# Antibody mutations against an HTH cro/C1-type protein

The target is an HTH cro/C1-type domain-containing protein from Eubacteriales.

Target sequence: MVIVLVDYVGIIKARRKKFGYSQYKMAALVGITQPFYNEIERGTKKPSLEVFFKICEVLHISVMSEASDDHV

Starting antibody Fv, with heavy (HC) and light (LC) chains each numbered sequentially: VH: EVQLLESGGGLVQPGGSLRLSCAASGFTLSSYFMAWVRQAPGKGLEWVSLLIVGGDRTYYADSVKGRFTISRDNSKNTLFLQMNRLRVEDTAVYFCVRDPVYSPGIAPLWGRGTLVTVSS VL: DIQMTQSPSTLSASVGDRVTMTCRASQTVDDDLAWYQQKPGKAPKLLIYQVSNLESGIPSRFSGSGSGTEFTLTISSLQPDDVATYYCQQEFSGPTFGLGTKVEIK

Computed backbone of the complex, before any changes:
């Protein structure tokens, strides 16, 4: 239930490139401006939880799988 | 067959208006990003407008903001470009483009284009 | 707007030659650069996306390289079918195209 993502910037960028999405297209899919998306991808601004989940949805990133794994 | 067919081009005087249509067949237009790209005779390509998938969000090049409106009619599977206050520099072939945002590596689908001539 | 400057504007070469053309952006476009081929009377065709990824169905003699502000399209061995105008396009911000490089056979 708790979403813990320490270094999501690198994951997001790599997945976007794997999908072949430009920043312009990515920002449009997420519903934010391209300058704001660029700040998120560079790590200089934090997305809201809603924006973060939308990014993960667009890129097919599972945020619950890491939070649900016990290290036991 | 998957295709795009533009229509509605023609000769118009400066200050006039035209409405371009782009009929889509073989796919559901509302499931894709749709765009207009233009090319003045003997010149390069210029991005004009984008309509995002599933929503009513639109983007425009600075050169056409406030004058052009992109829209769609889902019941007719047709994309439109309403062009108002036309200028001579708007003379171009206008292409309708499906921008495949869901599947990396799939090329955009382009129509054949429709010519708009703005001349006195 | 990010301006895209292509050079040369026209390039003449013989069949079999290695052909190189360049595209320069007025500011960084990261890796959000595509190359299109357009033949007269036809719609543009995507060749390469994200600088160097060859689109499906495009011959392997086409390749792209570069980053940031300077990019190159290369045809390793020019064929008659490659006579066309080539455009670069950035998609980092509001998309813009270069003015094109026209490729001819001598």
């Amino acid at each position: 239930m708790v979403i813990v993502l320490v270094d999501y910037v690198g994951i997001i960028k790599a997945r976007r490139k794997k999908f072949g999405y430009s920043q312009y297209k990515m920002a449009a899919l997420v519903g934010i401006t391209q300058p704001f998306y660029n700040e998120i991808e560079r790590g200089t601004k934090k997305p809201s939880l809603e924006v973060f989940f939308k990014i993960c949805e667009v890129l097919h990133i599972s945020v619950m799988s890491e939070a649900s794994d016990d290290h036991v | 067959e998957v295709q795009l067919l533009e229509s509605g081009g023609g000769l118009v005087q400066p200050g006039g208006s035209l409405r371009l249509s782009c009929a889509a067949s073989g796919f559901t237009l509302s499931s894709y990003f749709m765009a207009w790209v233009r090319q003045a005779p003997g010149k390069g390509l210029e991005w004009v407008s984008l309509l995002i998938v599933g929503g009513d969000r639109t983007y425009y090049a600075d050169s056409v903001k406030g004058r052009f409106t992109i829209s769609r009619d889902n019941s007719k599977n047709t994309l439109f470009l309403q062009m108002n206050r036309l200028r001579v520099e708007d003379t171009a072939v206008y292409f309708c483009v499906r921008d495949p945002v869901y599947s990396p590596g799939i090329a955009p689908l382009w129509g054949r284009g429709t010519l708009v001539t703005v001349s006195s | 707007d990010i301006q895209m400057t292509q050079s040369p504007s026209t390039l003449s070469a013989s069949v079999g030659d290695r052909v190189t053309m360049t595209c320069r952006a007025s500011q960084t476009v990261d890796d959000d650069l595509a190359w299109y081929q357009q033949k007269p009377g036809k719609a543009p065709k995507l060749l390469i996306y994200q600088v160097s990824n060859l689109e499906s169905g495009i011959p392997s003699r086409f390749s792209g390289s570069g980053s940031g502000t300077e990019f190159t399209l290369t045809i390793s061995s020019l064929q008659p079918d490659d006579v066309a105008t080539y455009y670069c396009q950035q998609e980092f911000s509001g998309p813009t195209f270069g003015l094109g490089t026209k490729v001819e056979i001598k």

All structures and binding effects here are computational predictions, with no experimental measurements behind them.

## HC Y59D

HC Y59, in CDR-H2, rests against the target's helix residues Y24 and A28. The calculation favors aspartate here, and this variant becomes the baseline. HC D59 gives up A28 but hydrogen-bonds to target Y24. A short acceptor probably suits that tyrosine's hydroxyl better than a second ring does.

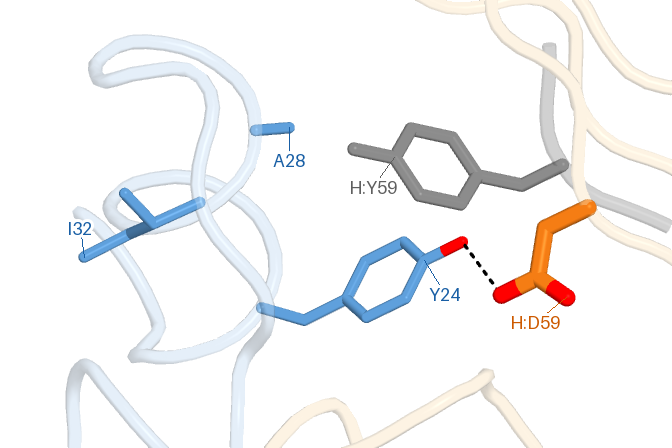
HC Y59D with target Y24, A28 and I32, showing the old side chain in gray, the new in orange and target residues in blue. Each close-up shows one of several predicted models, with close polar atoms joined by dashes; some don't hold up in repeat predictions, and the text doesn't count them.

## HC S103K + LC G94K

HC S103, in CDR-H3, hydrogen-bonds to target K25, while LC G94, in CDR-L3, only grazes target Y24. The pair is favored and joins the baseline.

Neither lysine makes a firm target contact. Elsewhere, HC D99, HC Y102 and LC E91 gain packing on target K25, Y21 and S22, respectively, while HC V101 and HC P104 lose contacts. The benefit may come from loop rearrangement, and neither mutation can be credited alone.

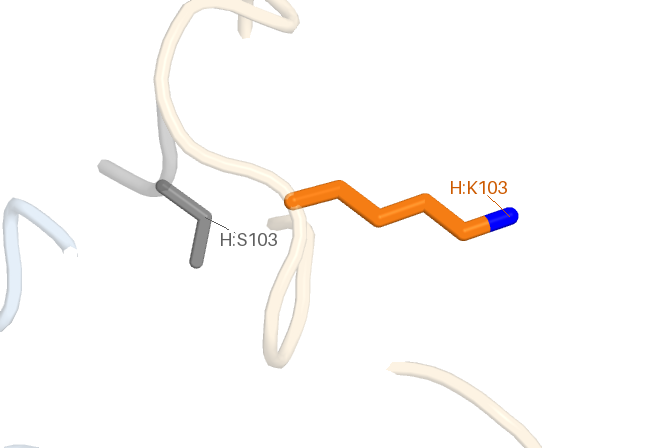
HC S103K, with the old binder laid onto the new pose and no target residue near enough to draw.

## HC Y102R

HC Y102, in CDR-H3, lies against Y21 in a target loop. The calculation is indifferent to arginine, so the baseline stands. HC R102 keeps that contact and also reaches target F19, suggesting that its long chain can stand in for the ring.

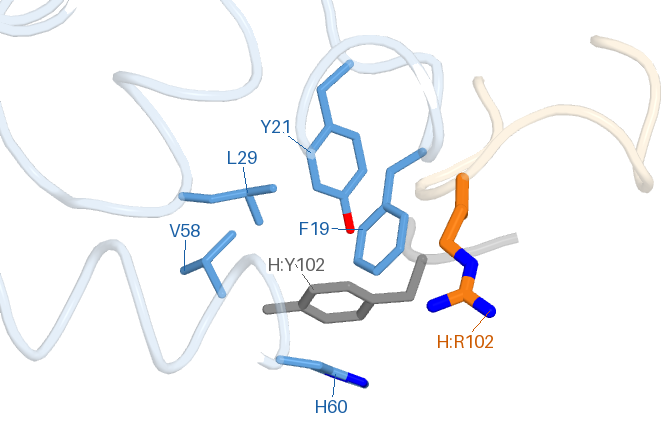
HC Y102R with target F19, Y21, L29, V58 and H60.

## HC Y102R + LC F92I

The same arginine now accompanies a mutation in CDR-L3. LC F92 packs against target Q23, Q34 and N38, and its backbone hydrogen-bonds to Y24 and Q34. This variant is strongly disfavored and is dropped.

LC I92 retains only Q23 and the Y24 backbone bond, while HC R102 touches just F19. Since the arginine alone was neutral, isoleucine is the likely cause: a branched chain cannot cover these amide side chains as a flat ring can.

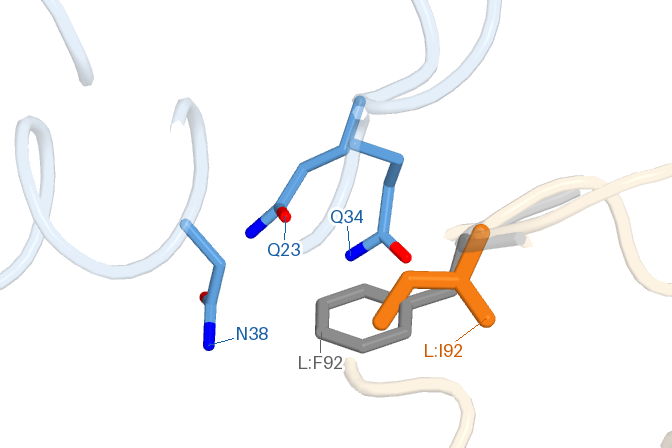
LC F92I with target Q23, Q34 and N38.

## HC Y102F + LC Y49E

HC Y102 contacts target Y21, whereas the framework residue LC Y49 has no stable partner on the target. Predicted binding hardly moves, and neither mutation is kept. HC F102 shifts to target F19, and LC E49 remains uninvolved, so its charge apparently finds nothing to pair with.

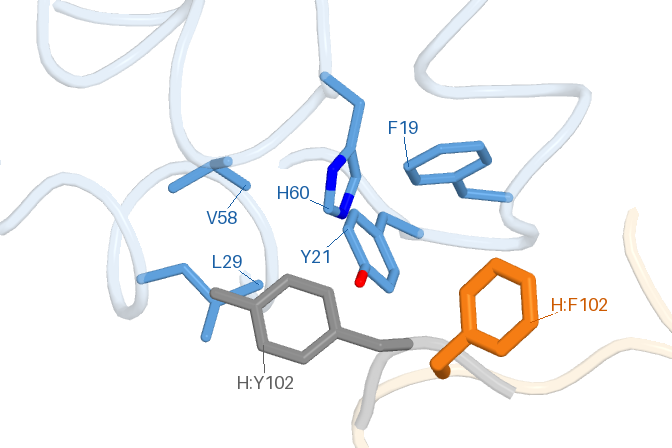
HC Y102F with target F19, Y21, L29, V58 and H60.

## HC D99E + LC E91T

HC D99 (CDR-H3) and LC E91 (CDR-L3) both form salt bridges with target K25. LC E91 also packs along S22, Y24 and K25, with backbone hydrogen bonds to the first two. The calculation disfavors the pair, leaving the baseline in place.

HC E99 preserves its salt bridge, but LC T91 keeps only the bond to S22. The short, neutral threonine is the likelier culprit, although this variant does not isolate it.

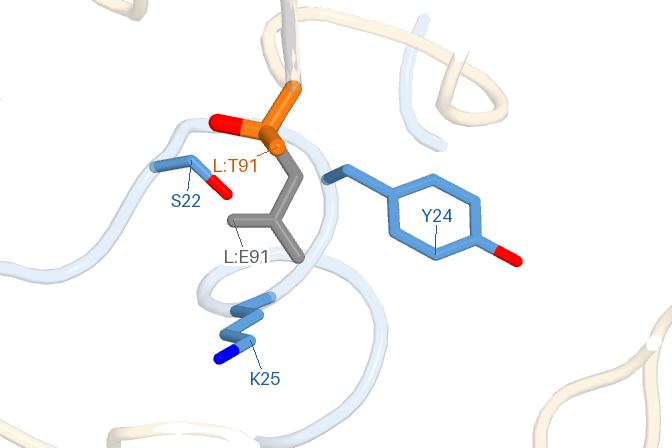
LC E91T with target S22, Y24 and K25.

## HC I52F

HC I52, in CDR-H2, sits against target A28. Phenylalanine is disfavored and is not retained. It still touches A28, but HC R57 loses its hydrogen bond to that residue's backbone, and LC D30 loses a salt bridge to target R16. The larger ring may nudge the binder out of position.

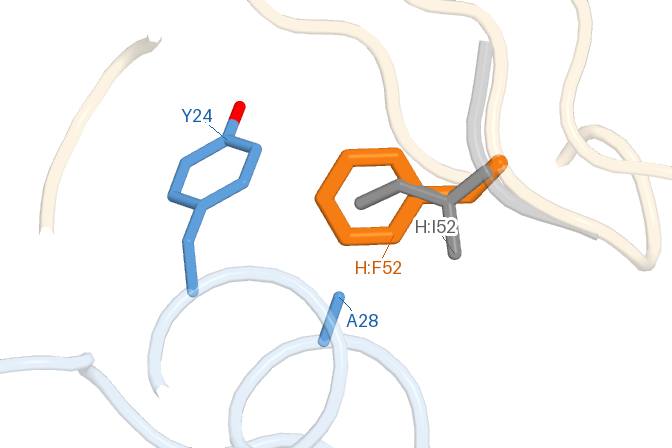
HC I52F with target Y24 and A28.

## HC D99F

HC D99 meets target K25 through both packing and charge. With phenylalanine the prediction stays level, and the baseline is unchanged. The ring lies against the lysine without a salt bridge. Nonpolar contact may compensate, especially with LC E91 still available as a countercharge.

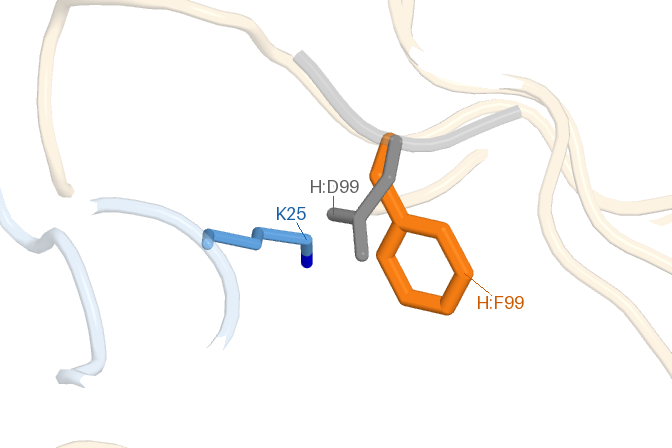
HC D99F with target K25.

## HC P104L

HC P104, in CDR-H3, contacts target F19. Leucine is neither favored nor disfavored, so proline stays. HC L104 has no lasting target contact, which suggests that the proline's packing contributes little.

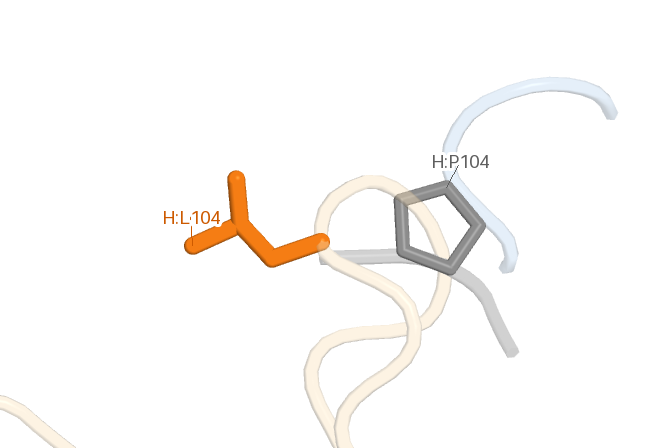
HC P104L, with the old binder laid onto the new pose and no target residue within drawing range.

## HC Y102F

This variant removes only the hydroxyl from HC Y102, the neighbor of target Y21. The calculation sees essentially no difference, and the baseline holds. HC F102 touches both F19 and Y21, so the hydroxyl appears dispensable.

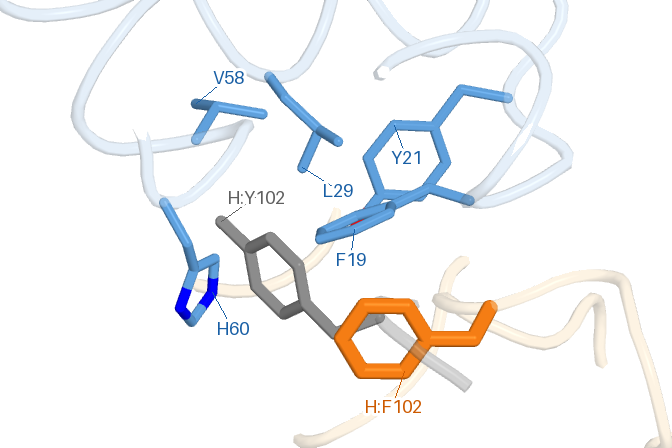
HC Y102F alone, with target F19, Y21, L29, V58 and H60.

## HC F33E + LC S93Y

HC F33, in CDR-H1, covers target K25, A28 and L29. LC S93, in CDR-L3, brushes target Y24 and Q34. The combination is heavily disfavored and discarded.

HC E33 gains a salt bridge to K25 but abandons A28 and L29, and HC D99 loses its own hold on K25. LC Y93 packs against Q34. Trading hydrophobic cover for a competing acid plausibly explains the loss, though the tyrosine may share responsibility.

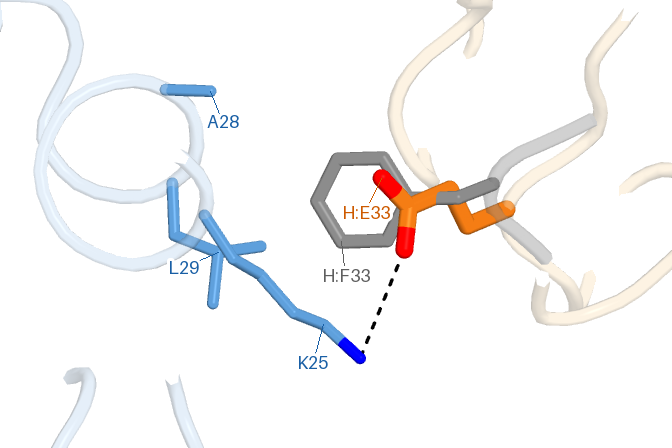
HC F33E with target K25, A28 and L29.

## HC Y102D

Aspartate replaces the ring that HC Y102 rests on target Y21. The result is roughly a tie, and tyrosine remains. HC D102 scarcely reaches Y21. With aromatic, basic and acidic residues all tolerated, this contact seems to matter little in the baseline.

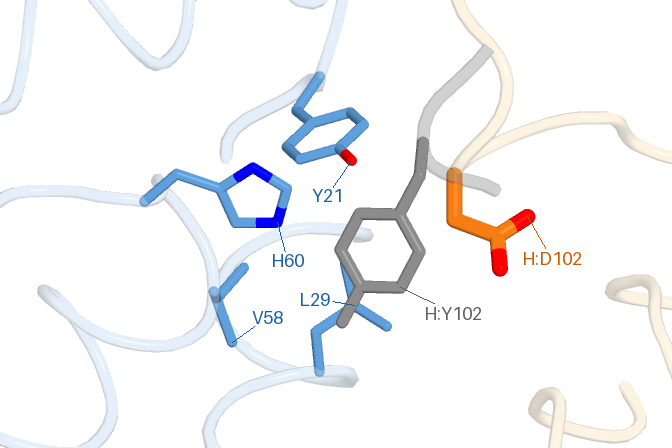
HC Y102D with target Y21, L29, V58 and H60.

## HC I52V + LC F92I

HC I52 touches target A28, and LC F92 spans target Q23, Q34 and N38. The calculation disfavors shrinking both, so neither mutation goes forward. HC V52 keeps A28, while LC I92 again loses Q34 and N38, pointing once more to the missing ring. The contacts do not explain why this penalty is milder than the earlier one.

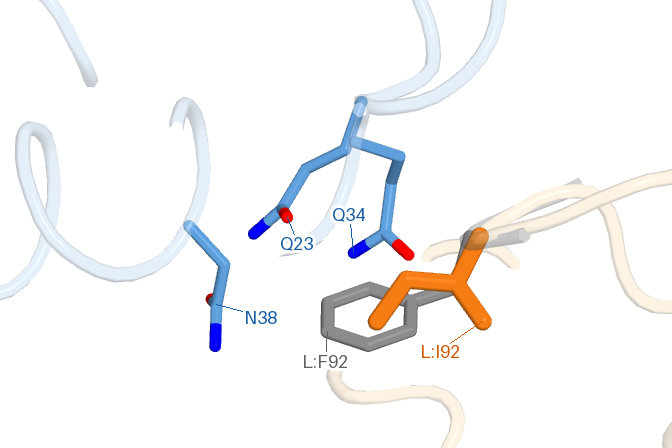
LC F92I in this variant, with target Q23, Q34 and N38.

## HC D59Y + LC K94G

Two starting residues return. In the baseline, HC D59 hydrogen-bonds to and packs against target Y24, which LC K94 only skims. The reversal is strongly disfavored, and both baseline residues stay.

HC Y59 regains A28 but lacks the hydrogen bond, while LC G94 remains marginal. Losing that bond probably matters, but the lysine's share is unresolved.

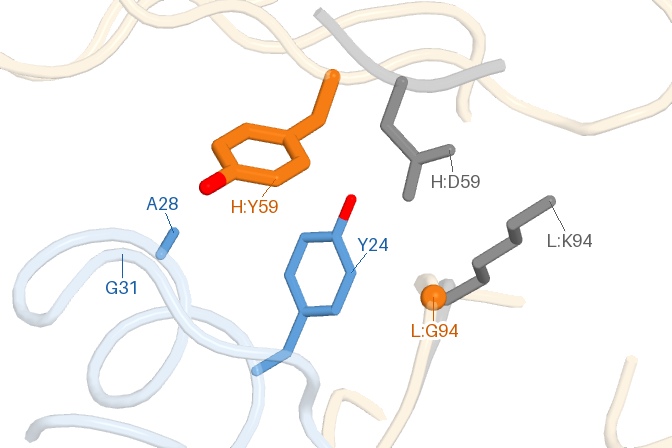
HC D59Y + LC K94G with target Y24, A28 and G31.

## HC D59K

Here the charge is reversed at HC D59, the hydrogen-bond partner of target Y24. Lysine is disfavored, so aspartate is retained. HC K59 makes only glancing contact with Y24. Its ammonium group cannot accept a hydrogen bond, which supports the inference that this position benefits from an acceptor.

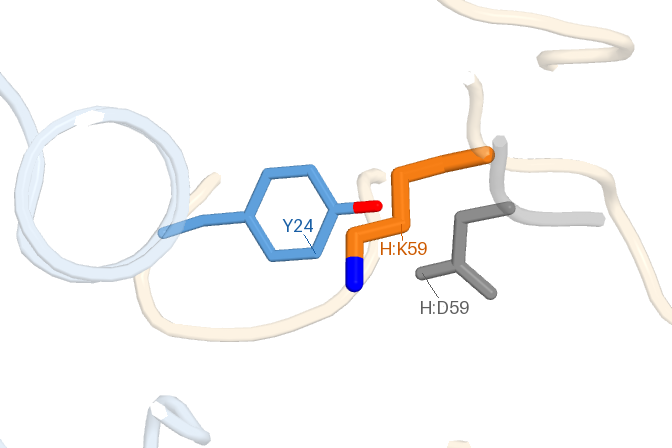
HC D59K with target Y24.

## HC L50V + LC F92N

HC L50, in CDR-H2, leans on target Y24, while LC F92 lies over target Q23, Q34 and N38. The pair is disfavored and set aside.

HC V50 still touches Y24. LC N92 keeps the backbone bonds and hydrogen-bonds to Q23 and Q34, but loses the ring's packing. Those polar bonds may be a poor substitute for broad surface contact, though the smaller valine could also contribute.

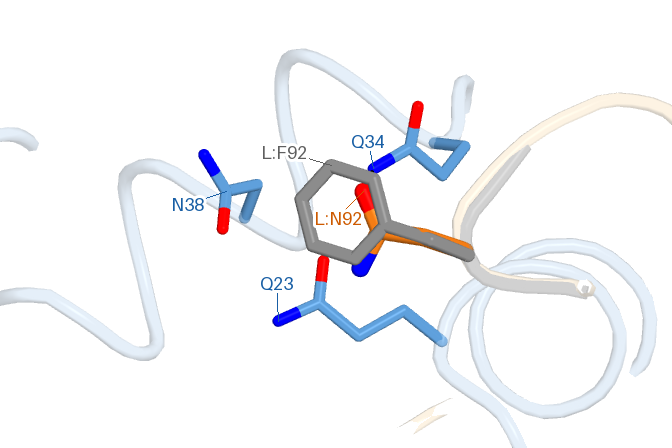
LC F92N with target Q23, Q34 and N38.

## HC Y102R + HC P104Y

Both mutations fall in CDR-H3, where HC Y102 contacts target Y21 and HC P104 contacts target F19. The calculation favors this variant, making it the new baseline.

HC R102 packs against F19 and G20, HC K103 now reaches F19, and HC Y104 just grazes target H60. Arginine alone was neutral, so the tyrosine matters, by itself or in combination. Its own contact is so light that it may act by reshaping the loop.

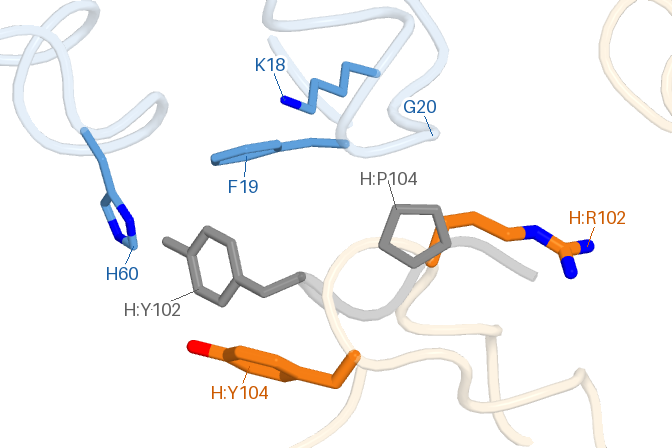
HC Y102R + HC P104Y, with the old binder laid onto the new pose and target K18, F19, G20 and H60 drawn.

## The best design

The best design carries HC Y59D + HC Y102R + HC S103K + HC P104Y + LC G94K. The calculation strongly favors it over the start and models its interface with confidence.

Its sequence: VH: EVQLLESGGGLVQPGGSLRLSCAASGFTLSSYFMAWVRQAPGKGLEWVSLLIVGGDRTDYADSVKGRFTISRDNSKNTLFLQMNRLRVEDTAVYFCVRDPVRKYGIAPLWGRGTLVTVSS VL: DIQMTQSPSTLSASVGDRVTMTCRASQTVDDDLAWYQQKPGKAPKLLIYQVSNLESGIPSRFSGSGSGTEFTLTISSLQPDDVATYYCQQEFSKPTFGLGTKVEIK

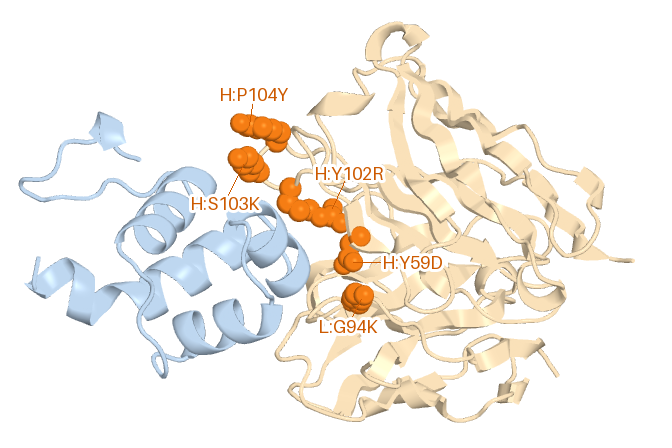
The whole complex, with the target in pale blue, the binder in pale orange and mutated side chains as orange spheres.

## What this target wants

The predictions favor an interface centered on target Y24 and K25. Y24 suits a short acceptor at HC 59, with nonpolar packing from HC L50 and LC P95. K25 pairs with the long acid at LC 91, while HC 99 tolerates either aspartate or phenylalanine.

Rings appear preferred at LC 92, over target Q23, Q34 and N38, and at HC 33, over K25 and L29, though both were mutated only in pairs. LC D30, D31 and D32 complement the target's basic K13, R16 and K17, but were never varied. Near target F19, CDR-H3 tolerates several single mutations, and its gains come with paired ones.

The predictions argue against tyrosine or lysine at HC 59 and a bulky ring at HC 52. Less directly, they warn against shortening LC E91, removing the ring of LC F92, or trading the hydrophobic cover of HC F33 for another charge beside K25.